Engineer: The target is a carboxymuconolactone decarboxylase family protein from Nocardiaceae.

Target sequence: MPADQRERGLAMMDRVYGPGYHELVPPEEHSFPSAEETVRHLFGDIWSRPGLGMRERRLITIGATAMLGRADLLETQARGALLAGDLTAEELREIVLHLHFYVGWPNATSIMAAVEKVIRGS

Starting minibinder sequence: MSKEEKLKKLRKLLSLVEKLIENPTNENIQKVKEEAERDLEKMAIGDYQMANRKLVVVQKFEMAMAFEDEEDKKKVLRDIRYILRKAIEKVEAQ

Predicted starting complex, target first:
Amino acid sequence: MPADQRERGLAMMDRVYGPGYHELVPPEEHSFPSAEETVRHLFGDIWSRPGLGMRERRLITIGATAMLGRADLLETQARGALLAGDLTAEELREIVLHLHFYVGWPNATSIMAAVEKVIRGS
Amino acid sequence: MSKEEKLKKLRKLLSLVEKLIENPTNENIQKVKEEAERDLEKMAIGDYQMANRKLVVVQKFEMAMAFEDEEDKKKVLRDIRYILRKAIEKVEAQ
Repeated sequence: MPADQRERGLAMMDRVYGPGYHELVPPEEHSFPSAEETVRHLFGDIWSRPGLGMRERRLITIGATAMLGRADLLETQARGALLAGDLTAEELREIVLHLHFYVGWPNATSIMAAVEKVIRGS
Repeated sequence: MSKEEKLKKLRKLLSLVEKLIENPTNENIQKVKEEAERDLEKMAIGDYQMANRKLVVVQKFEMAMAFEDEEDKKKVLRDIRYILRKAIEKVEAQ
């Protein structure tokens, strides 16, 4: 993978998760090919493809994360959306309400707590 | 939390991670993870960059415990060391 694609991936990670996020990506992550593909391919290519915009990609990703019940990942995704202005606090609450009926009550409760934590911390 | 308090806690966490790299048992990794999570959560109040650092660090501790191979554990723990060193640099520069 070319070095410029990795740089684009790091820049996209900052756009998705907030300024400075790329600093969390150590050089040694090359030791796991899946981590390198995440930076170079997912963030360096897929996120910028024109078929869906950033907002739509965030909504899909939030839905997938909520179904997994990963409130910790949801915090990062919700925070990134607020920082970028791609979603508002009101929209995040609407997303949680909608997902209550699709991801099951235990998942819905934990994602609600995660979203409210992020909104309170803004 | 003051700059000085943040640096003291981050430097302690860094020292603990360096010891883990020498002897990365899951019991010890779990203990350091719990301390890091508590300290980083406090530092993350009003600081989204530290909130992101906390999430990634906690995920990497879990990843390190999931590997059976000691060298794989050490590789992940070195990532945590890198992240903590960068966090100290950023706090020092404030």

Analyst: All the structures and binding effects we discuss are computed predictions, not measurements.

Engineer: The first mutant is Y48H/D79I. Binder Y48, on helix 3, lies against target G18, P19, R79 and L83 and hydrogen-bonds to the P19 backbone. Binder D79, on helix 4, touches target P26. Is complex formation favoured or disfavoured?

Analyst: Favoured in the prediction, so this becomes the incumbent, the design we build on. H48 retains only target R79 and L83, while I79 reaches target F32 as well as P26. Isoleucine probably suits that nonpolar patch better than a carboxylate, though neither change is tested alone.

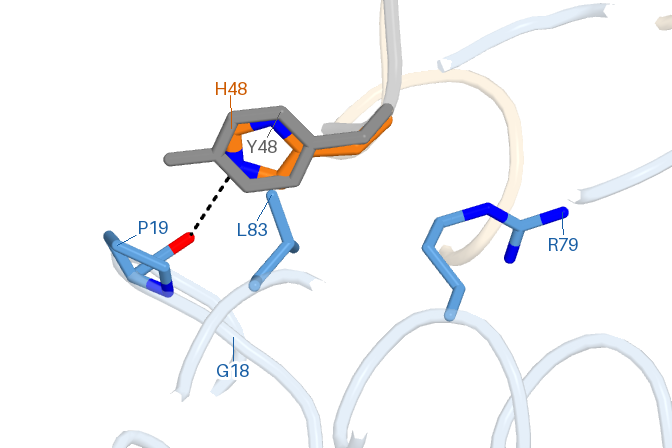
Y48H beside target G18, P19, R79 and L83, with the old side chain gray, the new one orange and target residues blue. Throughout, dashed lines are the polar contacts of just the one model drawn; the text counts only contacts that most of the models share.

Engineer: Binder N52 rests on target Y21 and hydrogen-bonds to target R79 and the Y17 backbone. Binder K90 forms a salt bridge with target E23. How do you rate N52Q/K90E?

Analyst: Very harmful to predicted binding, most likely. The longer Q52 loses the R79 bond, E90 puts a negative charge beside E23, and binder Q49 loses its bond to target P19. Both poorer amide placement and charge repulsion could contribute.

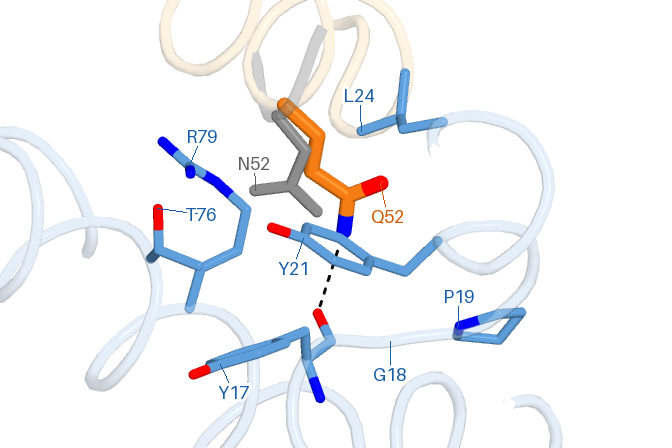
N52Q among target Y17, Y21 and R79.

Engineer: Binder K75 bonds to the target's S31 backbone and touches F32, while binder I79 covers P26 and F32. Should K75Q/I79E be considered a gain-of-binding mutant?

Analyst: No, it is predicted to lose binding heavily. Q75 keeps F32 without the S31 bond, and E79 keeps only P26. Returning an acid to this nonpolar patch is a plausible cost.

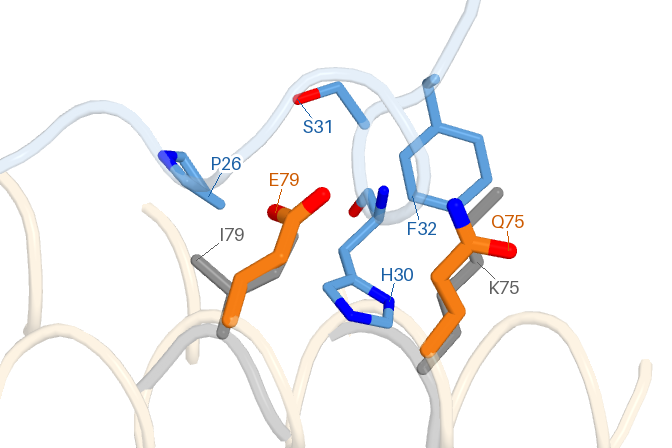
I79E and K75Q near target P26, S31 and F32.

Engineer: Binder R53 and K90 both form salt bridges with target E23, and R53 also leans on target L24. Does R53E/K90V favour or disfavour the complex?

Analyst: It strongly disfavours it in the model. No reliable bound arrangement emerges, so the new contacts are unknown. I suspect the cost lies in removing both positive partners of E23 while adding an acid nearby.

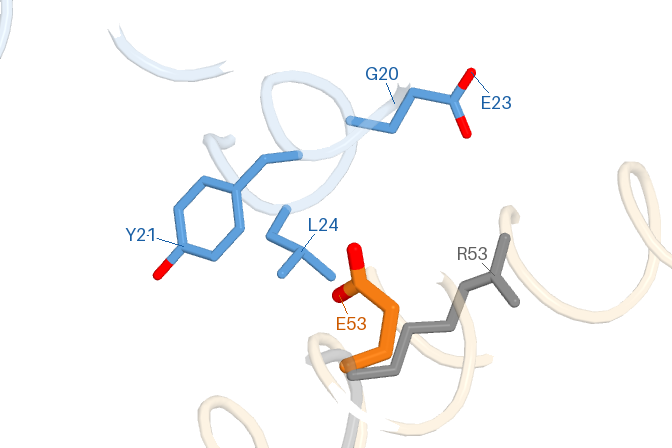
R53E laid onto the earlier design's pose, near target E23 and L24.

Engineer: Rate N52M/V76Y. Binder N52 bonds to target Y17 and R79, and binder V76 sits against target F32.

Analyst: Most likely very harmful, by prediction. Again the binder cannot be placed with confidence. Methionine cannot reproduce the amide's hydrogen bonds, but the bulk of tyrosine may matter too.

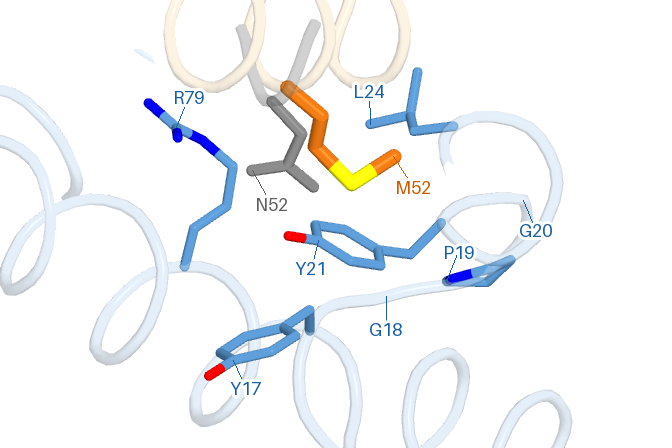
N52M with target Y17, Y21 and R79.

Engineer: V76Y/K90V alters the binder valine on target F32 and the lysine paired with target E23. Does it gain binding?

Analyst: No, it loses predicted binding. Y76 still meets F32, but binder M63 and F67 no longer do, suggesting that the ring crowds them out. V90 only grazes E23. Binder Y82 gains a bond to the target's V25 backbone, while binder Q49 loses its bond to P19.

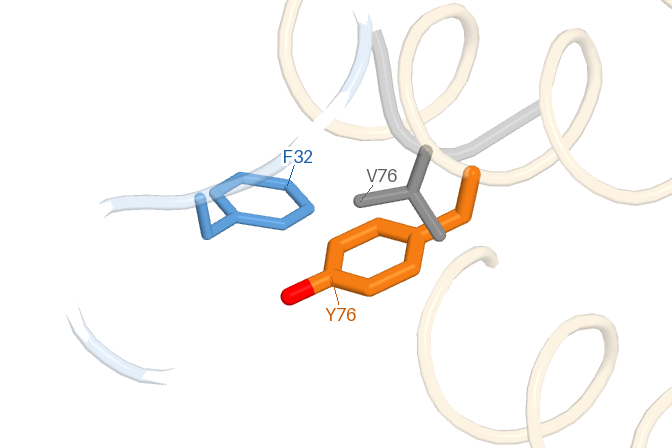
V76Y next to target F32.

Engineer: Binder Q49 bonds to the backbone of target P19, and binder I83 contacts target L24. Is association favoured by Q49E/I83A?

Analyst: It is computed to be strongly disfavoured. E49 scarcely reaches P19, A83 has no lasting contact, and binder K90 stops packing against target E23. Binder A51 and L55 pick up target R79 and T76 respectively, apparently too little to offset the lost hydrogen bond and nonpolar cover.

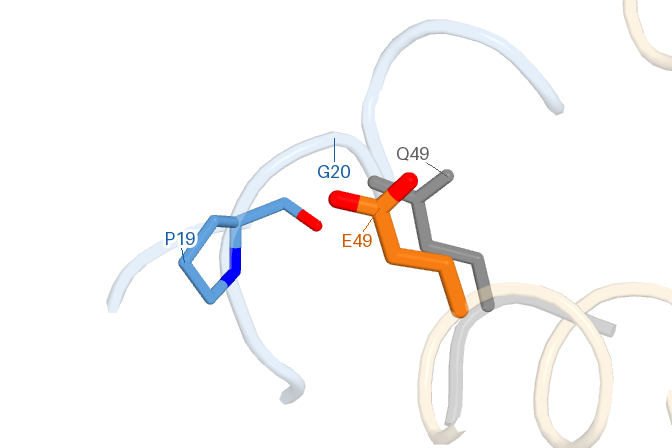
Q49E beside target P19 and G20.

Engineer: Binder V56 touches target L24, and binder Y82 lies along target P26 and P27. How does V56L/Y82I rate?

Analyst: Very harmful, the prediction suggests. L56 keeps L24, while I82 trades P27 for target E28. Binder I83 and K90 lose their packing on target L24 and E23. A flat ring may fit the prolines better, or the larger leucine may displace its neighbours.

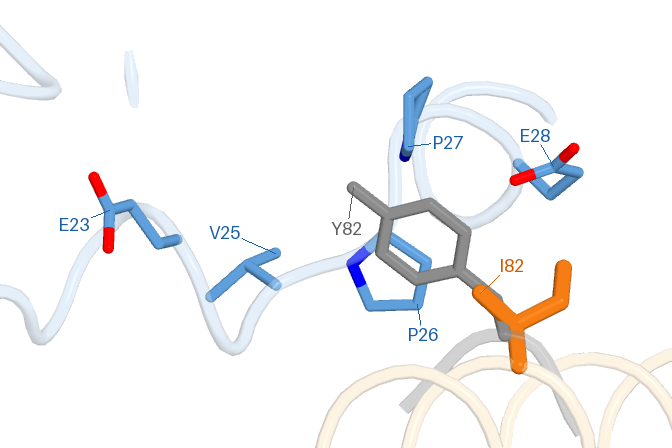
Y82I alongside target P26, P27 and E28.

Engineer: Binder E41 makes a salt bridge with target K117, and binder I83 meets target L24. Is E41D/I83L a gain-of-binding mutant?

Analyst: No, predicted binding is about level, and the incumbent stays. The shorter D41 loses K117, while L83 preserves the L24 contact. That salt bridge seems dispensable, and leucine looks an adequate substitute for isoleucine.

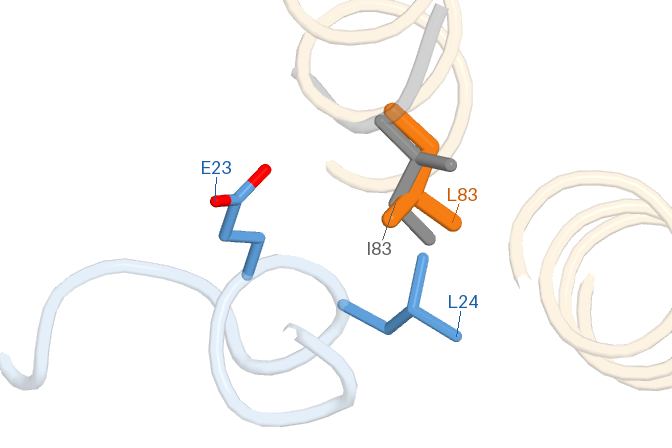
I83L near target E23 and L24.

Engineer: N52D/R53I changes the binder asparagine bonded to target Y17 and R79, and the arginine on target E23 and L24. Is complex formation favoured or disfavoured?

Analyst: Disfavoured, as modelled. D52 keeps target Y21 and forms a salt bridge with R79 but loses the Y17 bond, probably because it lacks a side-chain donor. I53 keeps only L24. Binder Y82 gains a bond to the E23 backbone, but binder I83 and K90 lose packing.

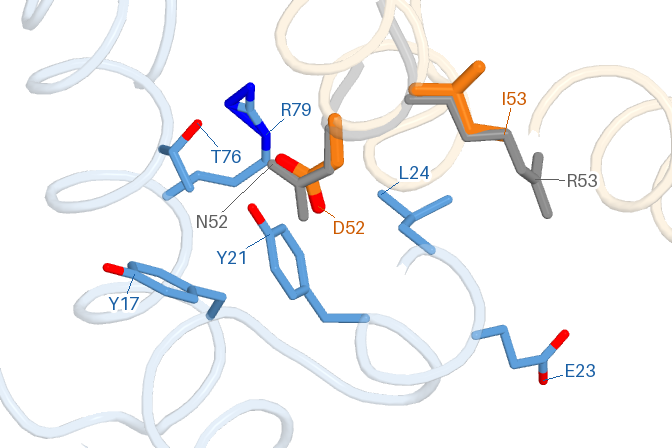
N52D and R53I amid target Y17, Y21, E23, L24 and R79.

Engineer: Binder L55 touches target D72, and binder I79 spans target P26 and F32. Rate L55R/I79Y.

Analyst: Expected to be very harmful. Yet R55 bonds to target Y21 and T76 and contacts D72 and L73, while Y79 adds a bond to the target's L24 backbone. Binder F67 leaves F32, which may signal crowding, but the contacts do not explain so large a drop.

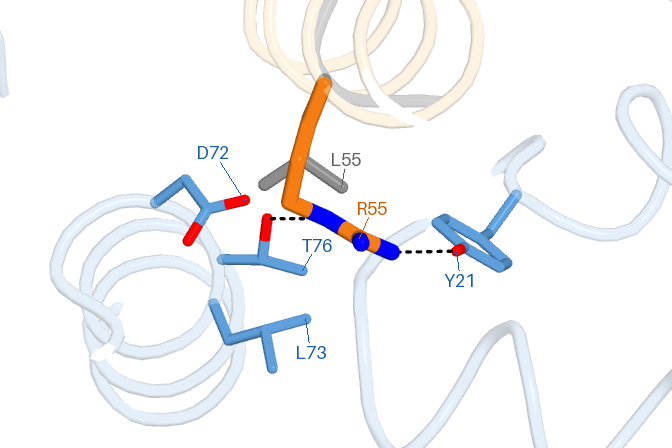
L55R among target Y21, D72, L73 and T76.

Engineer: L55N/D72L changes that same leucine on target D72, plus the binder's own D72, which has no stable target contact. Does it gain binding?

Analyst: Yes, it gains predicted binding and becomes the incumbent. N55 hydrogen-bonds to the backbone of target D72, and binder L72 brushes target F32. A compact amide may suit position 55, though removing an acid near F32 could also help.

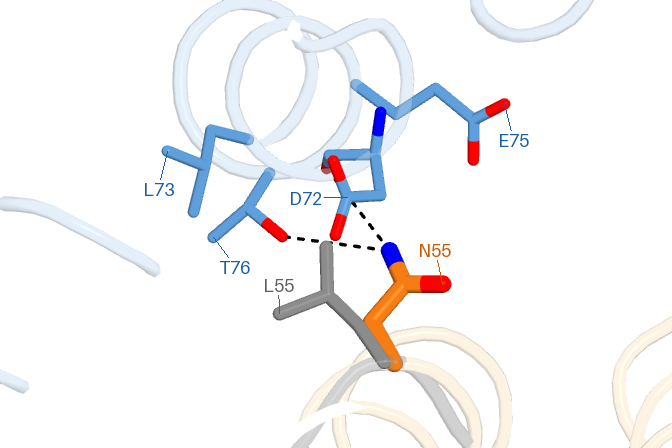
L55N with target D72, L73, E75 and T76.

Engineer: Binder Q49 now only skims target P19 and G20, and binder A87 makes no persistent contact. Does Q49K/A87G favour the complex?

Analyst: It does in the prediction, and both changes join the incumbent. K49 skims the same residues and G87 stays off the target, so the contacts leave the gain unexplained.

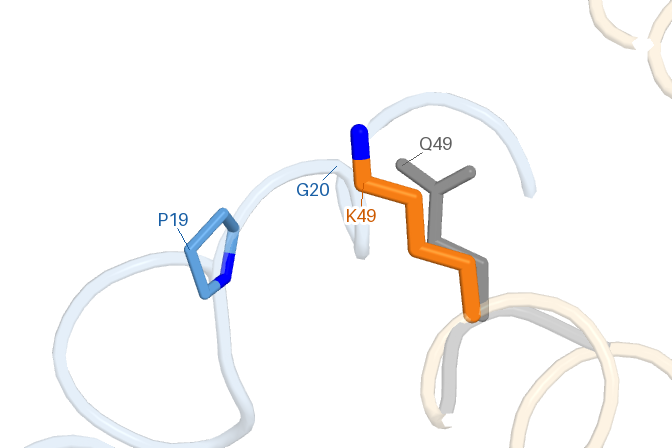
Q49K beside target P19 and G20.

Engineer: Binder N52 still bonds to target Y17 and R79, and the binder's loop residue F67 touches target F32. How do you rate N52Y/F67Y?

Analyst: Very harmful to modelled binding, most likely. Y67 keeps F32. Y52 retains the Y17 bond and spreads over target Y21, T76 and R79, but the R79 hydrogen bond goes, as does binder R53's salt bridge to target E23. Extra bulk seems a poor replacement for those polar links.

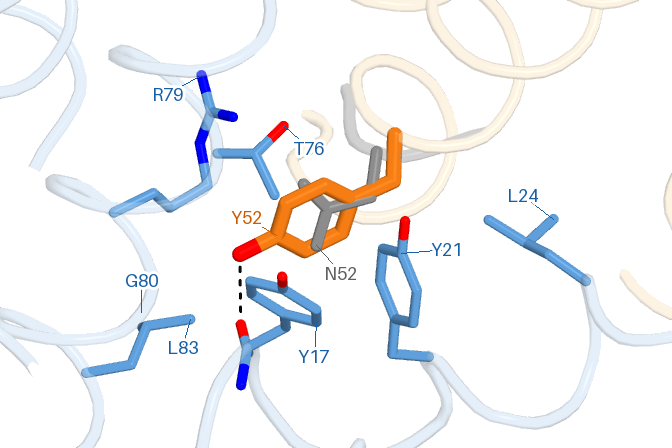
N52Y among target Y17, Y21, T76 and R79.

Engineer: Binder N55 bonds to target E75 and the D72 backbone. Binder K75 bonds to target S31 and touches F32. Should N55Y/K75V count as a gain?

Analyst: No, predicted binding falls. Y55 lies against target D72, L73 and T76, and V75 keeps F32. Binder A51 and V56 gain target R79 and Y21 respectively. Both changed positions lose their hydrogen bonds, however, which probably outweighs the added packing.

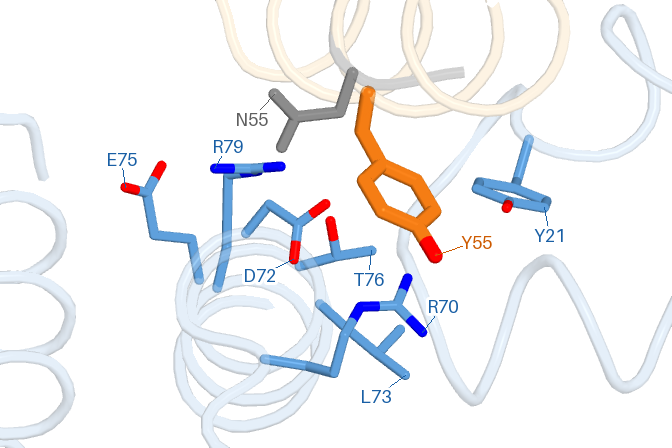
N55Y near target D72, L73, E75 and T76.

Engineer: Binder K42 has no regular target partner, and binder V76 touches target F32. Is complex formation favoured or disfavoured by K42A/V76T?

Analyst: Neither; it is essentially unaffected in the model, so the incumbent stays. A42 remains uninvolved and T76 only grazes F32. Other binder residues around that ring may make the looser contact tolerable.

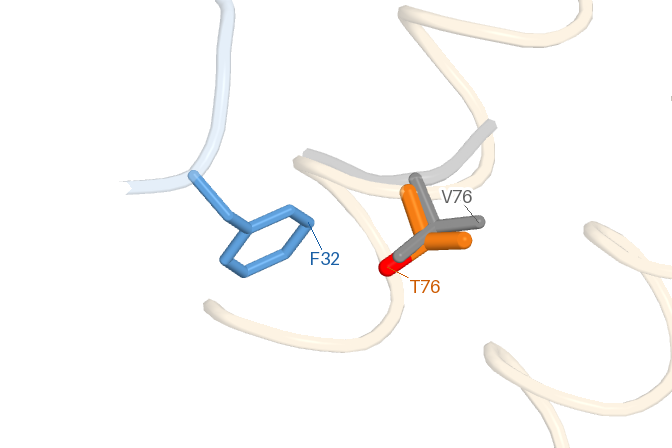
V76T beside target F32.

Engineer: Rate L20V/V76T, which pairs the same change at target F32 with one at binder L20, on helix 1 and outside the interface.

Analyst: Neutral for predicted binding, most likely, and it is not kept. V20 makes no lasting target contact, and T76 again just brushes F32. This supports the idea that a valine-sized replacement is tolerated.

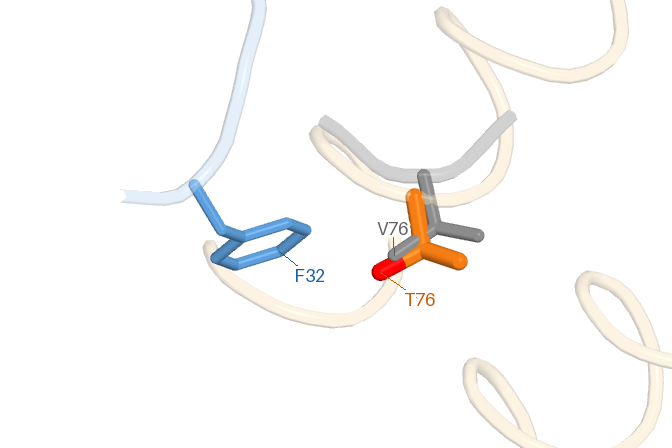
V76T and the target's F32.

Engineer: Neither binder K42 nor M65 consistently touches the target. Is K42A/M65K a gain-of-binding mutant?

Analyst: No, computed binding is about the same, and the incumbent stands. Neither new residue engages the target, which probably explains it.

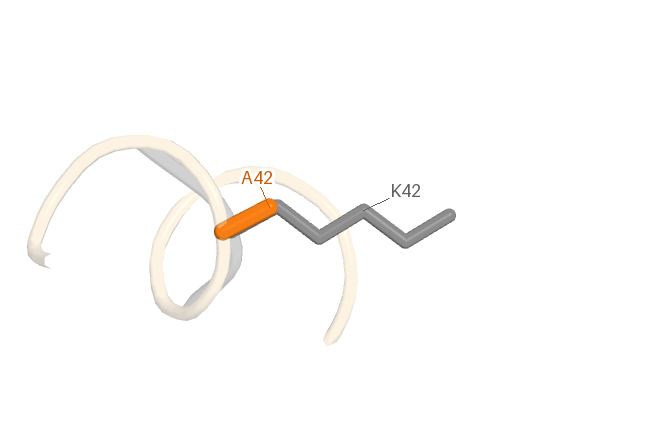
K42A, with no target residue close enough to draw.

Engineer: Which design is best overall?

Analyst: The one carrying Y48H/Q49K/L55N/D72L/D79I/A87G. It is predicted to bind far better than the start, with a confidently modelled interface.

Final sequence: MSKEEKLKKLRKLLSLVEKLIENPTNENIQKVKEEAERDLEKMAIGDHKMANRKNVVVQKFEMAMAFEDEELKKKVLRIIRYILRKGIEKVEAQ

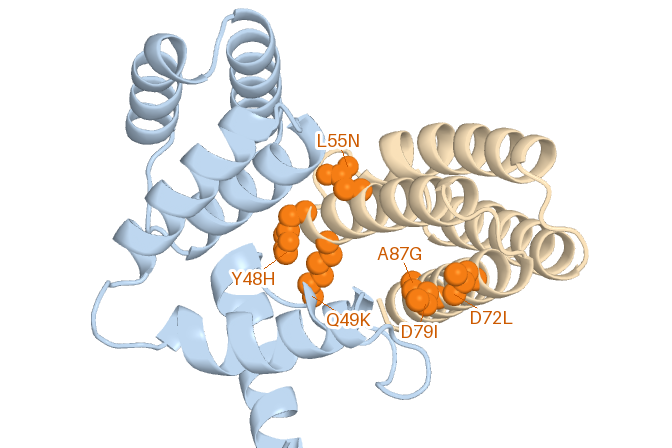
The final complex, with the target pale blue, the binder pale orange and side chains that differ from the start as orange spheres.

Engineer: What does this target want from a binder?

Analyst: The changes come in pairs, so single-position preferences are inferences. On binder helix 3, the predictions favour compact hydrogen-bonding side chains: N52 for target Y17 and R79, and N55 for target D72 and E75. Binder Q59 also bonds to target D72, and binder H48 rests on target R79 and L83. Target E23 appears to want positive partners, supplied by binder R53 and K90.

They also favour nonpolar cover: binder V56 and isoleucine or leucine at 83 on target L24, binder Y82 on target P26 and P27, and binder M63, F67, V76 and I79 around target F32, with binder K75 bonding to the neighbouring S31 backbone.

On the binder, the predictions argue against replacing N52, placing acids at 53, 79 or 90, putting bulky residues at 55 or 76, and shrinking 83 to alanine. Preserving well-placed hydrogen bonds and charge pairs around target R79 and E23 looks more valuable than simply adding contact.